# Reading an antibody interface with ArsC2

Target, the arsenate-mycothiol transferase ArsC2: MAKIKVLFLCTGNSARSQMAEAFLKKYAGDKYDVYSAGIEPQEINPLTREVMQEIGIDLRDQYSKHVNVYMGKMHFGYLITVCSDAEEKCPSTFPGIGNRLHWFFEDPASFDVPENERLQKFRKIRDKIDQRIKKWLKKQVDNN

Starting antibody Fv: VH: QVQLQESGPGLVKPSETLSLTCTVSGFISKYRYYHWVRQAPGKGLEWLGVIAYQGITGYNTPFTSRLTISVDTSKNQFSLKLSSVTAADTAVYYCARDFTDALKHWGQGTLVTVSS VL: EIVLTQSPDFQSVTPKEKVTITCRASQSVIELLHWYQQKPDQSPKLLIKHADILQSGIPSRFSGSGSGTDFTLTINSLEAEDAATYYCQQYGREPWTFGQGTKLEIK

Here is the predicted structure of the unmutated complex.
């Protein structure tokens, strides 16, 4: 049975889009093939791994990659950006993609705070993404 | 500040091909998309299509058989060709660059008249 | 294709009054709608993106609201320089489409 393909996109693919990929895989991996990418990929932030592990989600099988791995090569049912609209390099969507969603989350790595406070920023963004995914999935079920 | 400038012939004969070029100051950005929009005299705006840095395009449905958008990143240009034109294709043609899917930067526009 | 219908097509307005322009989409575009201003012989200018985000350099008398199918552009205290044609534009689905435009003139 063909799963619907979902691409989560942000600038670095090191935090927000990795969290979103992991949550959607966990909650609905039987219905969706889930991917993430970035315009300027950076390694998955250790704090991303840490806050996801706190809730029992292991990112071992995820990695950061450039959107060009998918651009023009794979059809997605949904392309979802997860960066803040205040970021200069927040990507625009692909041409020709039918379903486009923009979910705005602050970059948890952008705060100039001590490391213990930075972890709390990552937790806050993790929890916001978790709730947004759950809300979206509930809407998809209600429409069936 | 990004600047865009349309160039090309202002007069095109019916059944021929309308050809325009947009020159982008600086460079064609990997993060942005480049659009063509037109406006017939006294009428509203009509989106024609979009191109990305690597050449991937999207076209408005009525134009899919007649419209070609291309990009030359070495010249900082993207181009429009509209084949088999009629008087209905007379319009001001704008090039534009997006920011997060909003058309933030526009060229000044160039009038193309389709007439024998 | 998503059709955007603006109302009114034309309005003659008095300075200092509140002006409301509506845009209705033939199907939901969520919040994926922009507003542009176009003065005579000029290129369009982005006013509002994503339904309600006022762009830098745009006077605070402009605001946008709405979601789904019904959107509103408001000018709270009209200035003479606001005489222009206003367009909504959706980007939720290709092809991107514009409303037919609303022309404001000063009485």

The site centers on the target loop from E88 to G98 and the strand from N99 to H102, with I39, E40, N68, M71 and F104 also involved. Antibody residues carry HC (heavy chain) or LC (light chain), and unprefixed residues belong to the target. Numbering runs sequentially along each chain.

All structures and mutation effects here come from computational prediction, not measurement. Each step is compared with the template, the best design up to that point.

## The loop and strand around P95

Q: Is predicted binding lost with LC E94R?

A: Yes, it declines sharply. In CDR-L3, LC E94 forms a salt bridge with R100, hydrogen-bonds to the G96 backbone and rests against P95. The variant has no reliable pose, but arginine probably turns attraction to R100 into repulsion. The template keeps glutamate.

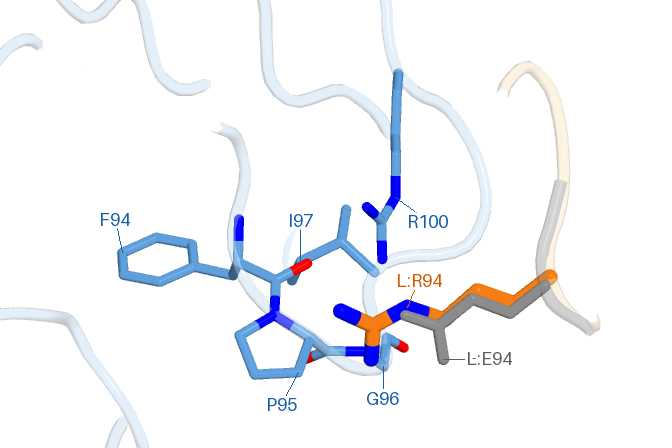
LC E94R is overlaid on the template's pose near P95, G96 and R100, with the old side chain gray, the new one orange and target residues blue. Here and below, any dashes link polar atoms that lie close in one sampled model; the text follows the consensus of the predictions, so the two can differ.

Q: What does HC Y33H do to binding?

A: It greatly weakens predicted binding and is dropped. In CDR-H1, HC Y33 lies along S92, T93, F94 and P95 and hydrogen-bonds to the T93 backbone. The more polar histidine may suit this partly hydrophobic patch poorly, though its placement is uncertain.

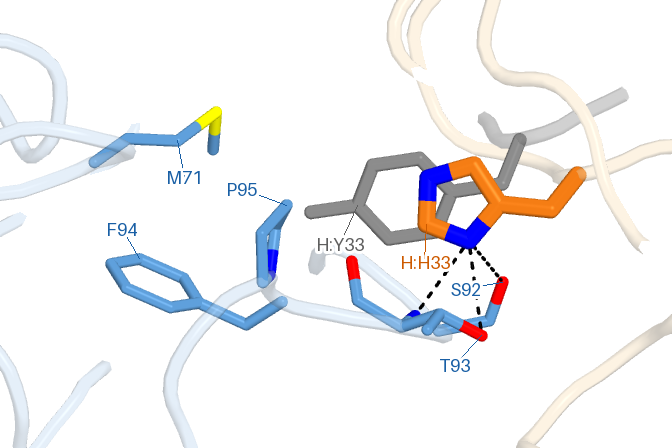
HC Y33H is shown with M71 and S92 through P95.

Q: What is the binding outcome of LC G92Y?

A: A predicted reduction, so glycine stays. LC G92, in CDR-L3, only grazes G98 and R100. A bulky ring could crowd the interface or alter the loop's backbone, but there is no dependable pose to confirm either.

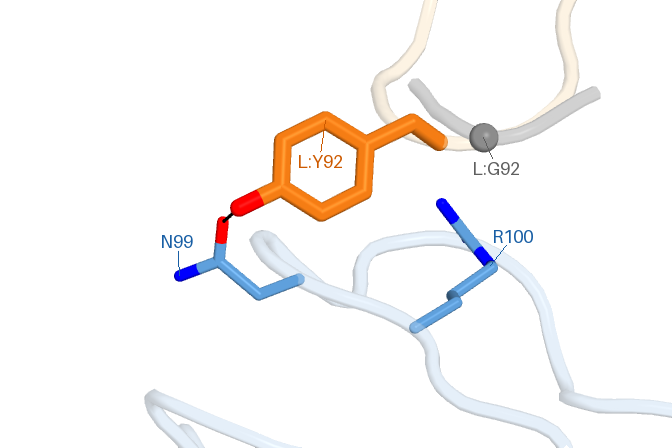
LC G92Y appears beside N99 and R100.

Q: After HC F99K + HC D101H, does predicted binding go down?

A: Yes, steeply, and neither mutation is kept. In CDR-H3, HC F99 leans on E88, while HC D101 hydrogen-bonds with S92, T93 and H102. Losing the aspartate's network is a plausible cause, but the variant cannot be placed reliably and the two effects cannot be separated.

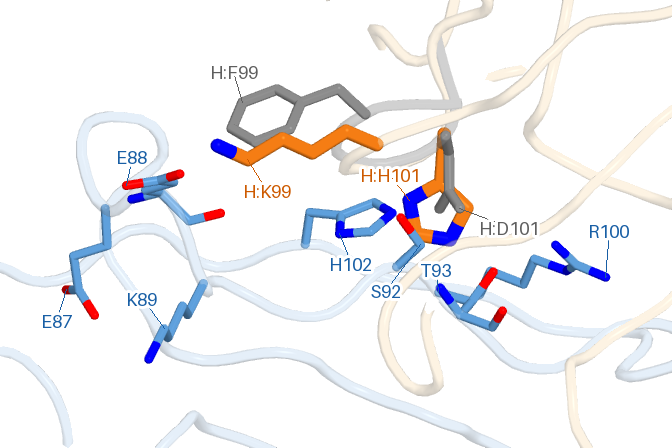
HC F99K + HC D101H is overlaid on the template's pose near E88, S92, T93 and H102.

Q: Is binding lost with HC Y33L?

A: No, it is predicted to improve, and this variant becomes the template. Leucine keeps the packing against S92, T93 and F94 but gives up the P95 contact and the T93 hydrogen bond. Elsewhere, HC Y31 gains contact with P91 and a backbone hydrogen bond to S92, and LC W96 meets R100. The smaller nonpolar side chain may let its neighbors settle closer.

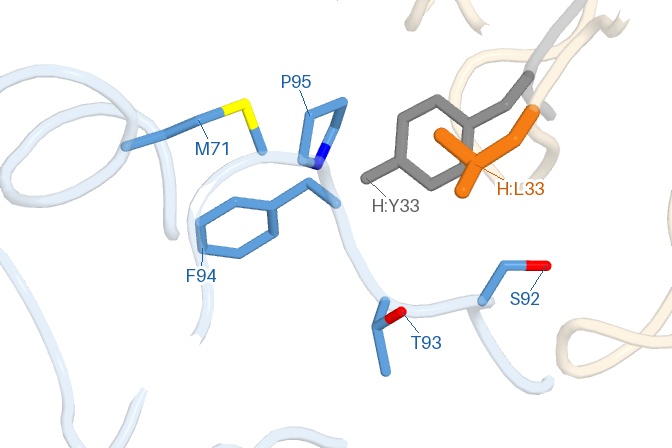
HC Y33L is shown among M71, S92, T93, F94 and P95.

Q: What does HC D101T do to binding?

A: It weakens modelled binding severely, so aspartate stays. The hydrogen bonds to T93 and H102 disappear, and threonine merely brushes S92. HC L33 also loses its packing against S92, HC F99 its contact with E88, and HC T100 its backbone hydrogen bond to S92. The carboxylate seems to hold the surrounding interface in place.

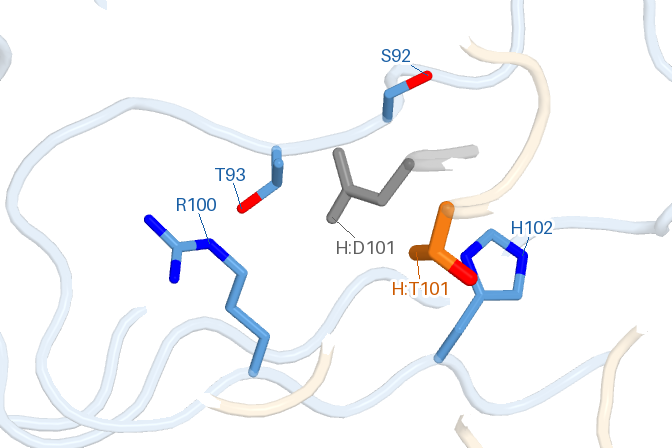
HC D101T appears with S92, T93, R100 and H102.

Q: What is the binding outcome of HC L33I + LC R93K?

A: No meaningful predicted shift, and the template stands. Isoleucine only skims S92 and T93, where leucine packs, while lysine, like arginine, hardly reaches G98 and N99. LC Y91 gains contact with R100, which may offset the looser fit. Both mutations preserve the side chain's chemical character.

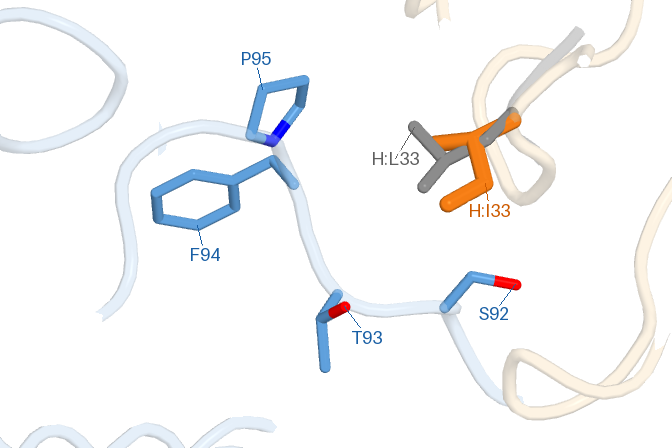
HC L33I is shown beside S92, T93, F94 and P95.

## The surface around H102

Q: After LC L32E, does predicted binding go down?

A: No, it goes up, and the mutation joins the template. In CDR-L1, leucine rests against R100. Glutamate keeps that contact, reaches L101 and hydrogen-bonds to both the backbone and side chain of H102. The gain probably comes from satisfying polar groups on the strand that leucine cannot pair with.

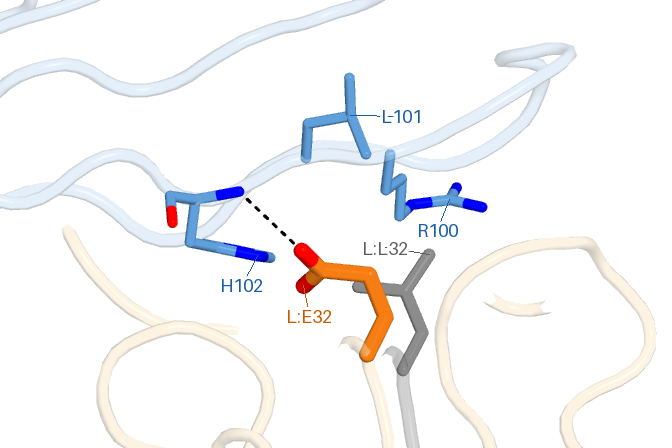
LC L32E appears alongside R100, L101 and H102.

Q: Is predicted binding lost with LC H50N?

A: Yes, it falls a long way, and histidine is retained. In CDR-L2, LC H50 sits against H102 and F104. Asparagine instead touches and hydrogen-bonds to E106, and the antibody shifts on the target. Hydrogen bonds from HC Q54 to N68, HC T100 to S92 and LC E32 to H102 are lost, suggesting that the ring helps set the binding orientation.

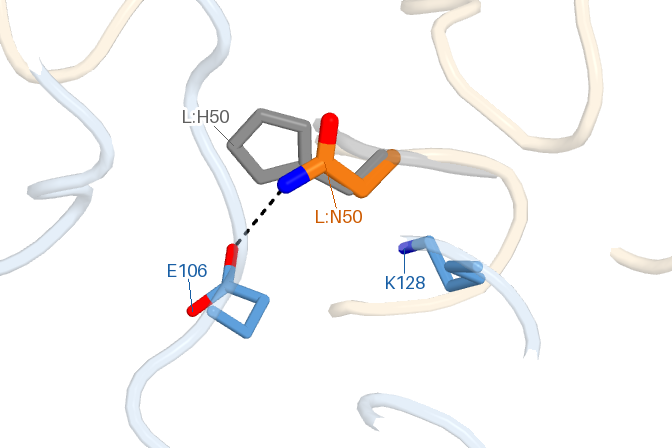
LC H50N is shown near E106 and K128, with the template overlaid on the new pose.

Q: What does LC Y91Q do to binding?

A: Nothing notable; predicted binding holds steady and the template is unchanged. This CDR-L3 tyrosine lies against H102, whereas glutamine makes only glancing contact with R100. The aromatic contact appears dispensable here.

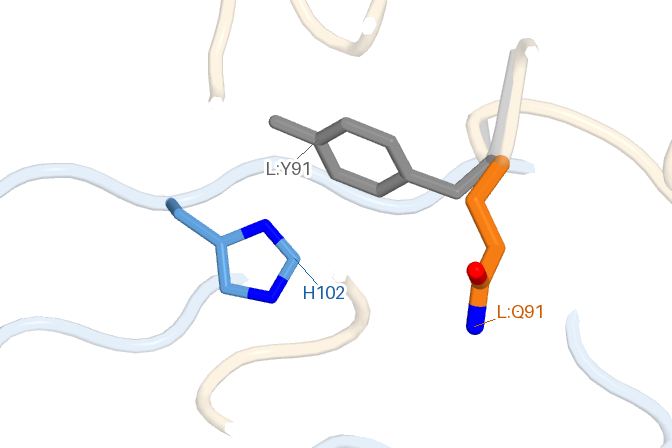
LC Y91Q appears next to H102.

Q: What is the binding outcome of HC D101S + LC H50F?

A: A large predicted reduction, so both are discarded. Serine still hydrogen-bonds to H102 but loses the aspartate's bonds to T93, while phenylalanine preserves the packing against H102 and F104. HC T100 trades contact with C90 for D85, and HC Q54 loses its hydrogen bond to N68. The contacts point toward the missing aspartate, although a cost from phenylalanine cannot be excluded.

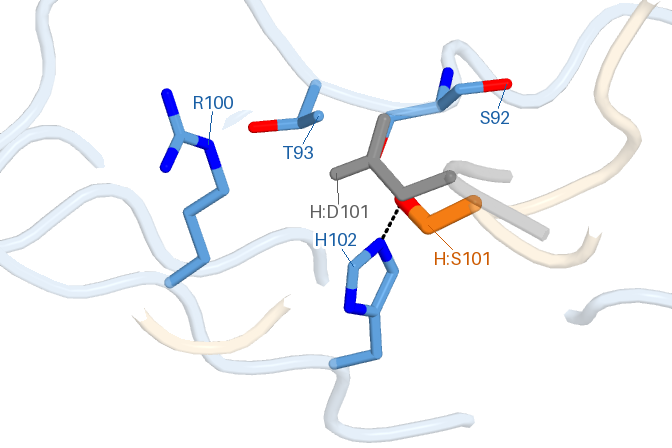
HC D101S is shown with S92, T93, R100 and H102.

## Where CDR-L3 and CDR-H1 meet the loop

Q: After LC Y91V + LC E94D, does predicted binding go down?

A: No, it rises, and both mutations enter the template. Valine leaves H102 and scarcely touches R100, while LC E32 gains packing against H102. Aspartate keeps the R100 salt bridge and the G96 backbone hydrogen bond but sheds glutamate's packing against P95 and R100. Shorter side chains may allow a closer fit, though neither can be credited alone.

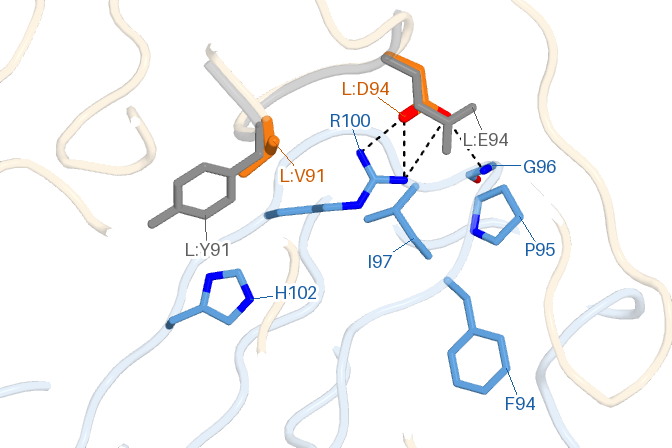
LC Y91V + LC E94D appears with P95, G96, R100 and H102.

Q: Is predicted binding lost with HC L33K + LC I53V?

A: Yes, it drops sharply, and the pair is set aside. HC L33 fits against S92, T93 and F94, and LC I53, in CDR-L2, touches F104. Burying a charge near F94 could be costly, as could trimming the F104 contact. Without a trustworthy pose or separate variants, the cause remains open.

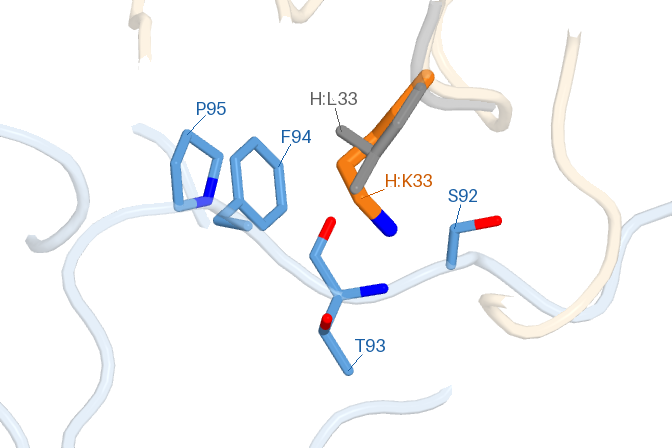
HC L33K is overlaid on the template's pose near S92 through P95.

Q: What does HC L33Y do to binding?

A: It greatly weakens predicted binding, so leucine stays. The restored tyrosine reaches P95 but leaves S92, and HC D101 gains a backbone hydrogen bond to S92. However, HC K30 loses contact with I39, and HC Y31 loses its P91 contact and backbone hydrogen bond to S92. This supports the idea that a large ring holds CDR-H1 away from the target.

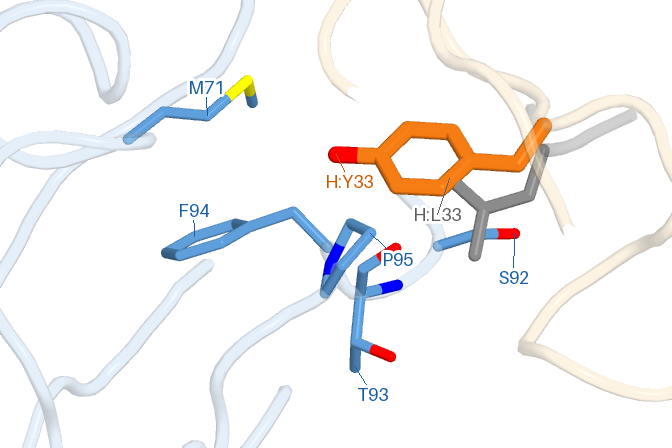
HC L33Y is shown with M71 and S92 through P95.

Q: What is the binding outcome of LC R93S?

A: No meaningful predicted change, and the template keeps arginine. A hydrogen bond to N99 gives way to one with the G98 backbone. HC Y31 loses contact with P91, and HC R32 loses hydrogen bonds to S92 and the E88 backbone. The contacts do not explain why these losses cost so little.

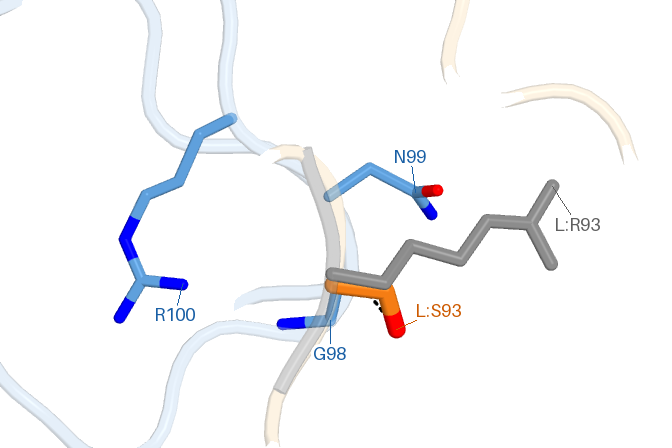
LC R93S appears beside G98, N99 and R100.

Q: After HC R32T, does predicted binding go down?

A: Yes, by a wide margin, and arginine is retained. From CDR-H1, HC R32 hydrogen-bonds to S92 and the backbones of E88 and C90. Threonine is probably too short to span these groups, though the variant's pose is uncertain.

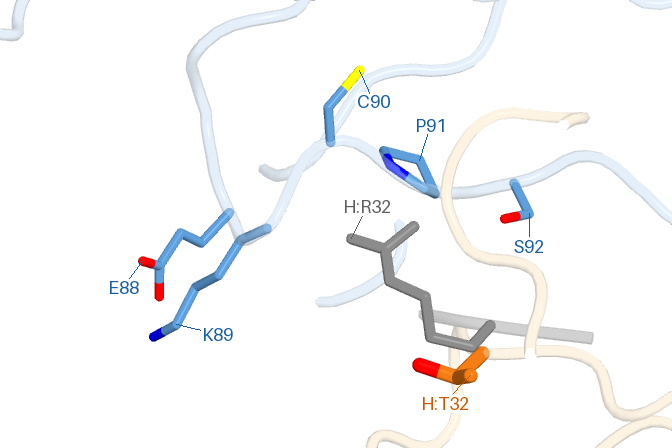
HC R32T is overlaid on the template's pose near E88 through S92.

## The whole interface

The best design carries HC Y33L + LC L32E + LC Y91V + LC E94D and is predicted to bind far better than the starting antibody.

Its sequence: VH: QVQLQESGPGLVKPSETLSLTCTVSGFISKYRLYHWVRQAPGKGLEWLGVIAYQGITGYNTPFTSRLTISVDTSKNQFSLKLSSVTAADTAVYYCARDFTDALKHWGQGTLVTVSS VL: EIVLTQSPDFQSVTPKEKVTITCRASQSVIEELHWYQQKPDQSPKLLIKHADILQSGIPSRFSGSGSGTDFTLTINSLEAEDAATYYCQQVGRDPWTFGQGTKLEIK

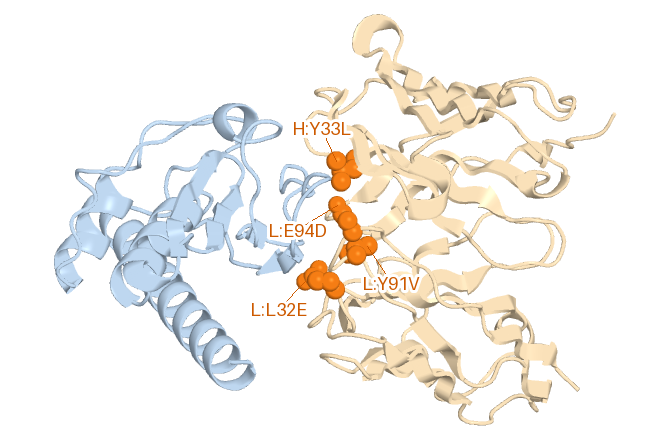
The final complex shows the target in pale blue and the antibody in pale orange, with side chains that differ from the start as orange spheres.

Along the target loop, the predictions favor a long hydrogen-bond donor, arginine, at HC 32 and a medium-sized aliphatic side chain, such as leucine, at HC 33. They favor aspartate at HC 101, bridging T93 and H102; every variant that replaces it fares much worse.

Along the strand, they favor acidic residues: glutamate at LC 32 to hydrogen-bond with H102, and aspartate or glutamate at LC 94 to pair with R100. Histidine at LC 50 supplies a ring against H102 and F104. LC 91 and LC 93 are more forgiving.

The predictions argue against a positive charge at LC 94, a bulky ring at LC 92, asparagine at LC 50, a short side chain at HC 32, and aromatic or, less certainly, charged residues at HC 33.